Q: The target is a GAF domain-containing protein from Rhizocola hellebori.

Target sequence: MSARQLVEADGATFVALDGEKCFYADEDSISPLWKGERFPVEHCIGGWAMTHQQTAVVPDIRLDDRITQSFYARTFVRSLVMVPIDVPAPVSAVGVYWSRVRRATDEEVTRLIRLAEAAGQALHRIAPPREGS

Starting binder sequence: NEEDKEEKRERMLEIAAALLLILIILKHQGKEASKEEFKAIVSHFKEANPDLDEEEKELLDKMADEIAEHFDDDPDELSDELLEMAEKEYDS

A: All structures and outcomes here come from computational predictions of the interface, not from measurements.

Q: Take L20F with I25F. The binder's Leu20 has no steady target contact, while Ile25 rests on the target's Phe14 and Leu123. Is this variant predicted to bind worse than its parent, the starting design?

A: Yes, worse, so the parent stays. Phe20 reaches the target's Met1, and Phe25 adds Val87 and Pro90 to the old partners. The extra contacts don't explain the loss, though rigid rings may fit less comfortably here.

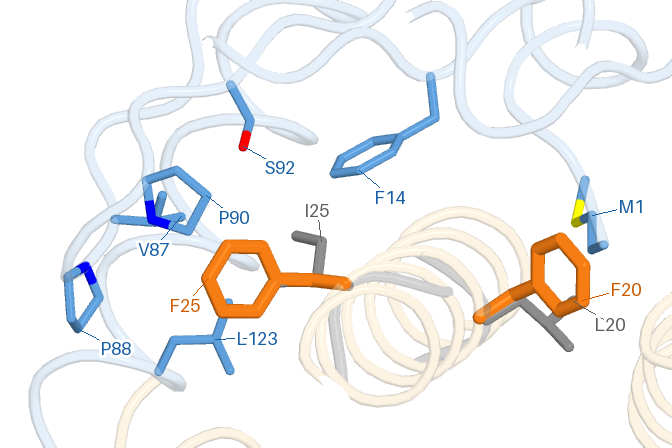
I25F and L20F near the target's Met1, Phe14, Val87 and Leu123, with old side chains gray, new ones orange and target residues blue. Here and below, any dashes link polar atoms that lie close in one sampled model; a bond that most other predictions lack is treated as absent in the text.

Q: In L21F with S79K, the original Leu21 sits against the target's Ile85, Leu115 and Ala119, and Ser79 grazes Met1 and Ser2. Is the pair bad news for predicted binding?

A: Yes, very bad news. No reliable bound arrangement emerges. A ring may be too bulky for leucine's hydrophobic site, although the lysine could also contribute.

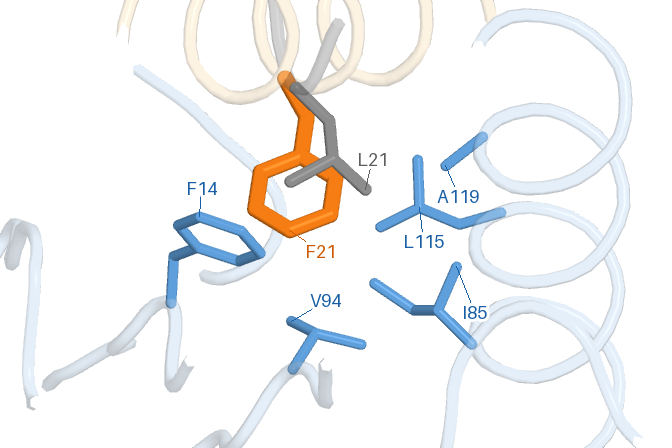
L21F with the target's Phe14, Ile85, Leu115 and Ala119.

Q: The binder's His28 lies against the target's Phe14, Ala16, Phe23 and Ala25, and Ile41 against Ile126. Does H28M with I41L outperform the parent in the predictions?

A: No, it underperforms. Met28 keeps those partners and adds the target's Pro90, while Leu41 adds Ala122, but the binder's Phe45 loses Ala118. Histidine's flat ring may suit this aromatic strand surface better than a flexible chain.

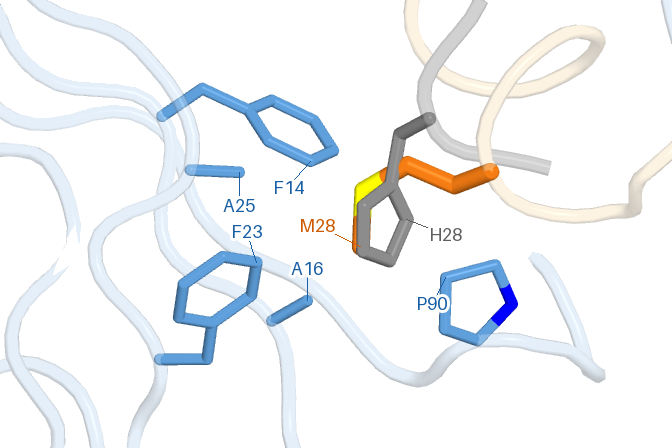
H28M with the target's Phe14, Ala16, Phe23, Ala25 and Pro90.

Q: L21H with I22V changes Leu21 and its neighbor Ile22, which touches the target's Ala119 and Leu123. Is binding expected to be worse?

A: Yes, far worse. The binder shifts: His21 trades the target's Ile85 and Leu115 for Phe14, and Val22 moves from Ala119 toward Ala122 and Ile126. A polar ring probably makes a poor substitute for leucine among these hydrophobic residues.

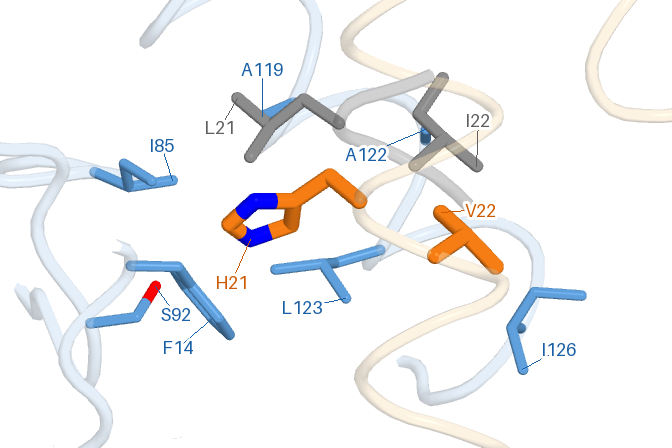
L21H and I22V with the target's Phe14, Ile85, Ala119, Ala122, Leu123 and Ile126.

Q: I22W replaces that same isoleucine, and E37V a glutamate that just brushes the target's Ile126. Are they bad news for modelled binding?

A: Yes, severely so. The prediction cannot place the binder with confidence. Tryptophan plausibly needs more room than the target's helix leaves at Ala119 and Leu123, but its effect isn't separated from the valine's.

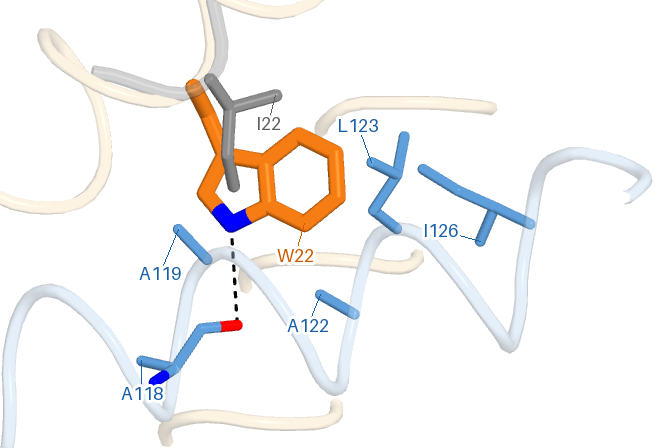
I22W with the target's Ala118, Ala119, Ala122 and Leu123.

Q: L20F now comes with S79F. Leu20 has no regular partner, and Ser79 only skims the target's Met1 and Ser2. Is this variant predicted to beat the parent?

A: No, it falls behind. Phe20 meets the target's Met1 and Phe79 meets Ser2 and Gln5, while the binder's Phe45 loses Ala122. Rings against this largely polar end of the target may offer little in return.

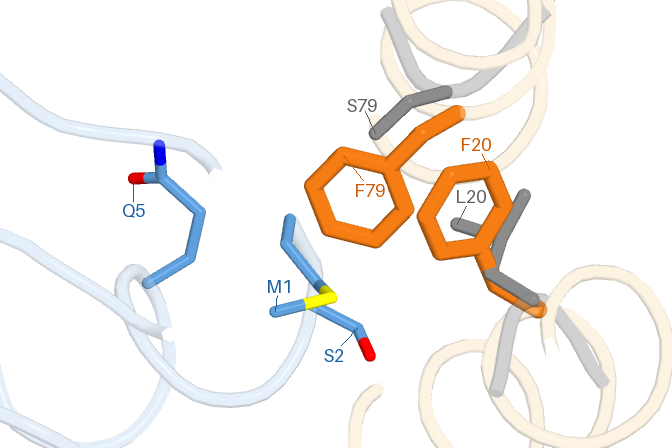
S79F and L20F with the target's Met1, Ser2 and Gln5.

Q: Suppose L20F is paired with I41L, replacing the isoleucine that touches the target's Ile126. Is predicted binding worse?

A: Yes, it is worse. Phe20 again finds the target's Met1, and Leu41 touches Ala122 as well as Ile126. The contacts show no clear cause. Both replacements recur in losing variants, but neither appears alone.

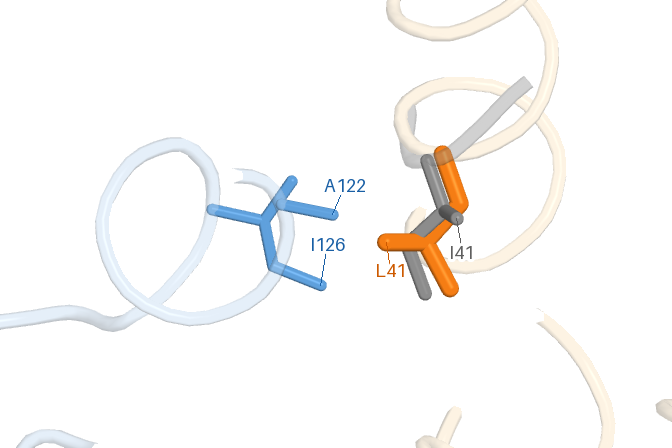
I41L with the target's Ala122 and Ile126.

Q: In I22V with I25Y, both original isoleucines touch the target's Leu123, with Ile22 also on Ala119 and Ile25 on Phe14. Is this bad news for computed binding?

A: Yes, it's bad news. Val22 keeps its partners. Tyr25 adds the target's Val87 and Pro90 and hydrogen bonds to the Ala89 backbone, but the binder's His28 loses Phe14. The larger ring may disturb its neighbor's packing.

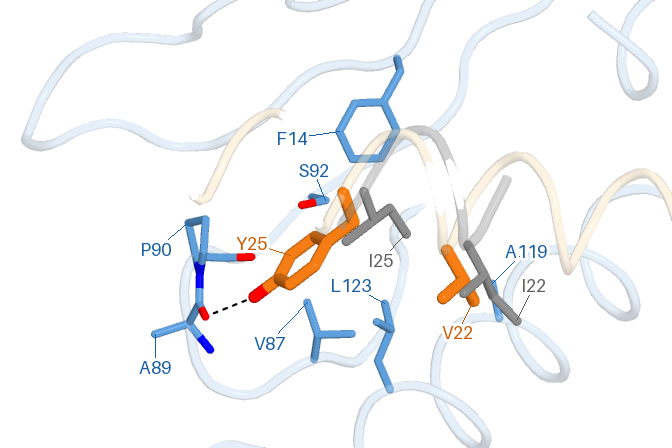
I25Y and I22V with the target's Phe14, Val87, Ala89, Pro90, Ala119 and Leu123.

Q: The binder's Ala17 touches the target's Leu6, and Ala18 lies lightly against Leu115, Ala118 and Ala119. Does A17F with A18L outperform the parent in the model?

A: No, it underperforms. Phe17 spreads onto the target's Ser2 and Gln5, and Leu18 packs more fully against its neighbors. However, the binder's Glu14 loses its salt bridge to Arg114, and His44 loses Gln121 and Ala122. The added bulk may wedge the helices apart.

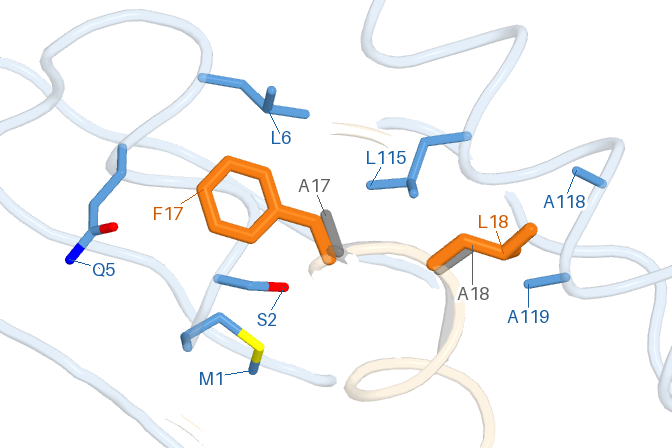
A17F and A18L with the target's Ser2, Gln5, Leu6, Leu115, Ala118 and Ala119.

Q: A18W replaces that lightly touching alanine, and E47Q a glutamate that forms a salt bridge with the target's Arg125. Is the variant expected to bind worse?

A: Yes, much worse. Trp18 covers the target's Leu115, Ala118, Ala119 and Ala122 and hydrogen bonds to the Ala118 backbone, while the binder's His44 and Phe45 lose Ala122. Neutral Gln47 has no lasting contact. Crowding and the lost charge pair could both matter.

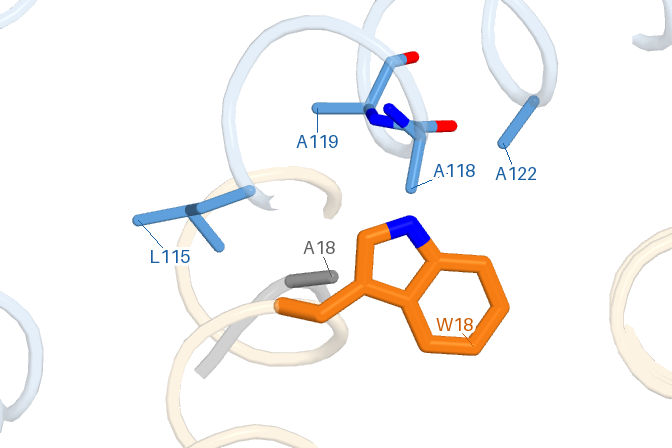
A18W with the target's Leu115, Ala118, Ala119 and Ala122.

Q: Consider I22Q with L83G. Ile22 rests on the target's Ala119 and Leu123, and Leu83 on Met1. Do the predictions bring bad news?

A: Yes, very bad news, with no dependable binding position. Glutamine would put a polar amide on a hydrophobic patch, and glycine could loosen the binder's fourth helix. Either might be responsible.

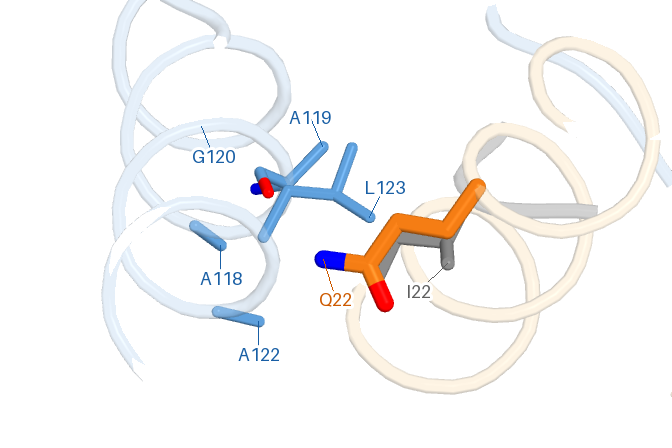
I22Q, with the variant laid onto the parent's pose, beside the target's Ala119, Ala122 and Leu123.

Q: E37R and I41V both lie by the target's Ile126, which Glu37 grazes and Ile41 packs against. Is the variant predicted to outperform the parent?

A: No, it does worse. Arg37 leans on the target's Ile126, and Val41 adds Ala122 and Leu123. The binder's His44 loses Gln121, and its Asp76 comes near the target's like-charged Asp26, so a small repositioning may offset the gains.

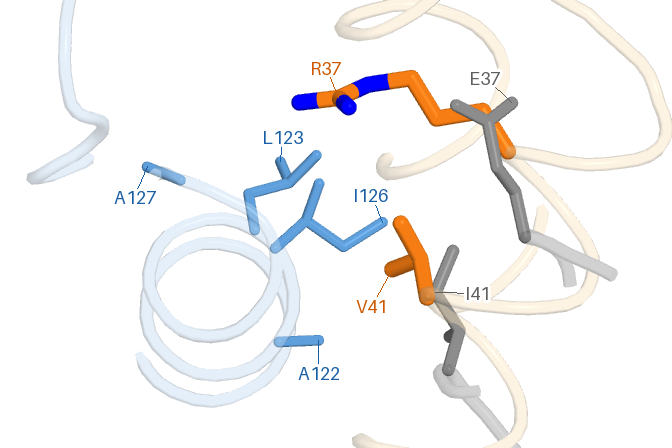
I41V and E37R with the target's Ala122, Leu123 and Ile126.

Q: I25E with E47G replaces the isoleucine on the target's Phe14 and Leu123 and the glutamate paired with Arg125. Is modelled binding worse?

A: Yes, worse. Glu25 keeps the old partners, adds the target's Val87 and hydrogen bonds to Ser92, but burying a charge among hydrophobic residues is probably costly. Gly47 loses the salt bridge and may weaken its helix.

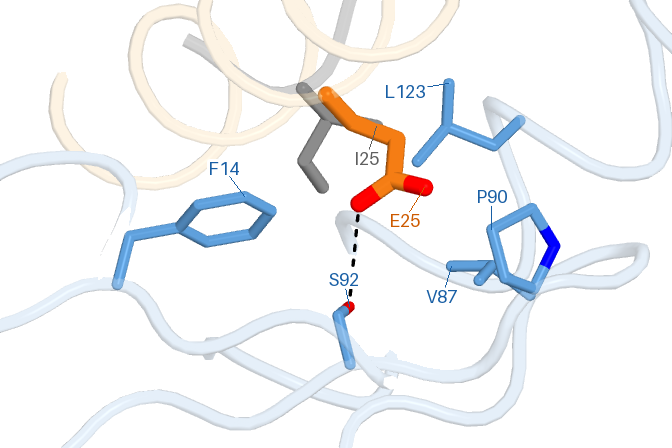
I25E with the target's Phe14, Val87, Ser92 and Leu123.

Q: The binder's Glu14 touches the target's Leu6 and forms a salt bridge with Arg114, while Leu21 sits on Ile85, Leu115 and Ala119. Is E14Y with L21T bad news for predicted binding?

A: Yes, it's bad news. Tyr14 packs against the target's Arg114 and Leu115 and hydrogen bonds to the Arg114 backbone, but the salt bridge is gone. Thr21 keeps only Ala119, suggesting it is too short for the site.

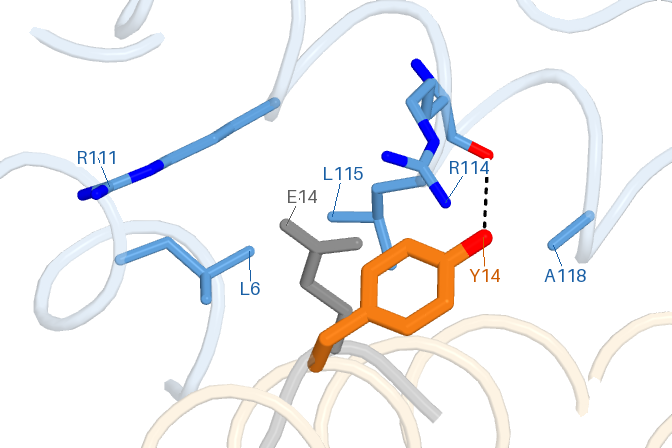
E14Y with the target's Leu6, Arg111, Arg114 and Leu115.

Q: In I22V with H44L, the original Ile22 touches the target's Ala119 and Leu123, and His44 touches Gln121 and Ala122. Does this variant outperform the parent in the predictions?

A: Yes, it outperforms and becomes the new parent. Val22 keeps its partners, and Leu44 lies against the target's Gln121 and Arg125, probably along their nonpolar stretches. The binder's Leu26 and Glu37 gain Ile126 and Ile41 gains Ala122, although Glu47 loses its salt bridge. The pair may seat the target's helix more snugly, but neither replacement can take sole credit.

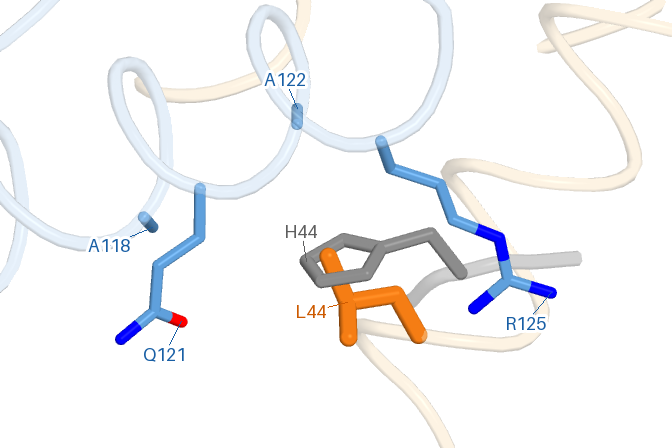
H44L with the target's Ala118, Gln121, Ala122 and Arg125.

Q: The binder's Glu10 forms a salt bridge with the target's Arg111 but sits near the like-charged Glu107, and Val42 has no consistent target contact. Is E10M with V42A expected to bind worse than the parent?

A: No, it binds better, and both replacements carry forward. Met10 packs against the target's Leu6 and Arg111, while Ala42 stays out of contact. Swapping a mix of attraction and repulsion for hydrophobic packing is a plausible reason, though the alanine could help indirectly.

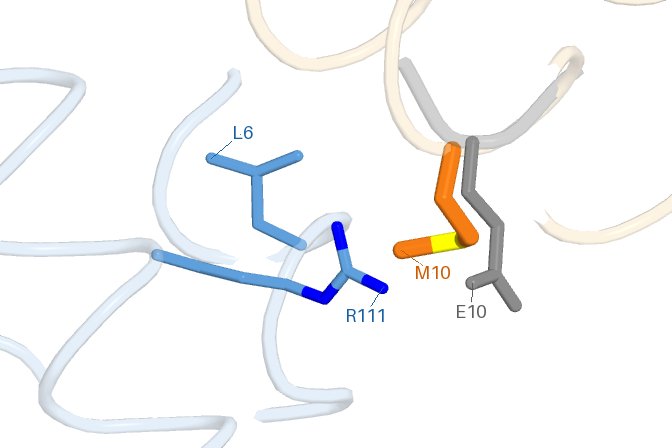
E10M with the target's Leu6 and Arg111.

Q: Take L21I with L44A. In this parent, Leu21 touches the target's Ile85, Leu115 and Ala119, and Leu44 touches Gln121, Ala122 and Arg125. Is this bad news for computed binding?

A: Yes, very bad news. Ile21 loses the target's Ile85, and Ala44 keeps only Arg125. The binder's Glu47 regains its salt bridge, evidently without compensating. Both sites may need leucine's reach.

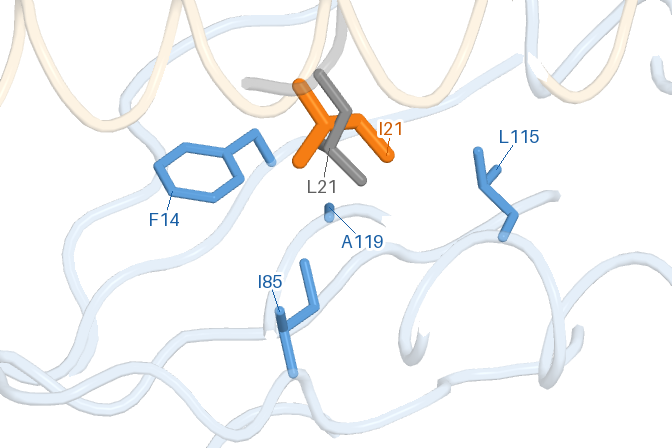
L21I with the target's Phe14, Ile85, Leu115 and Ala119.

Q: The binder's Leu13 only grazes the target's Leu6, as Ala40 does Arg125. Is L13K with A40E predicted to outperform the parent?

A: No, they perform about alike, so the parent stays. Lys13 remains marginal, while Glu40 packs against the target's Arg125 and forms a salt bridge with it. Such a bridge may add little at the interface's edge, where water competes.

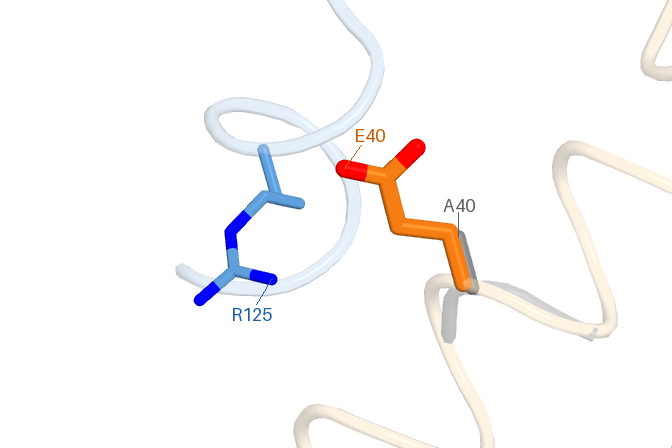
A40E with the target's Arg125.

Q: Which design is best overall?

A: The one carrying E10M, I22V, V42A and H44L. It is predicted to bind better than the start, with a confidently modelled interface.

Final binder sequence: NEEDKEEKRMRMLEIAAALLLVLIILKHQGKEASKEEFKAIASLFKEANPDLDEEEKELLDKMADEIAEHFDDDPDELSDELLEMAEKEYDS

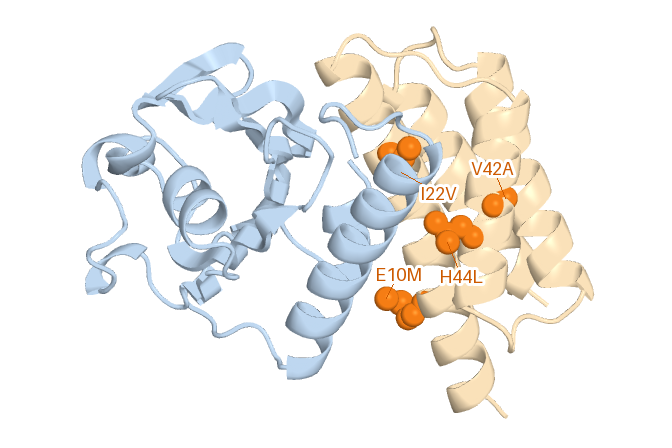
The final complex, with the target pale blue, the binder pale orange and the side chains that differ from the start as orange spheres.

Q: What does this target want from a binder?

A: The predictions favor a close-fitting, mostly aliphatic face, though paired replacements make each position's preference an inference. On the binder's first helix, Leu21 meets the target's Ile85, Leu115 and Ala119, and every variant replacing it fares worse. Compact, branched Val22 and Ile25 join Leu26 around the target's Leu123. His28 lays its ring on the strand surface at Phe14 and Phe23, and Gln29 hydrogen bonds to the Pro88 backbone.

On the binder's second helix, the predictions favor hydrophobic Ile41, Leu44 and Phe45 around the target's Ala122. Toward the other end of the interface, the binder's Met10 covers the target's Leu6 and Arg111, while its acidic Glu7 pairs with Arg111 and Glu14 with both Arg111 and Arg114.

The predictions argue against enlarging the binder's Ala17 and Ala18, placing aromatic rings at positions 20, 21, 22 or 25, and putting polar groups at 21, 22 or 25. Extra contacts alone are a poor guide here: the favored side chains are those that appear to fill their space without displacing their neighbors.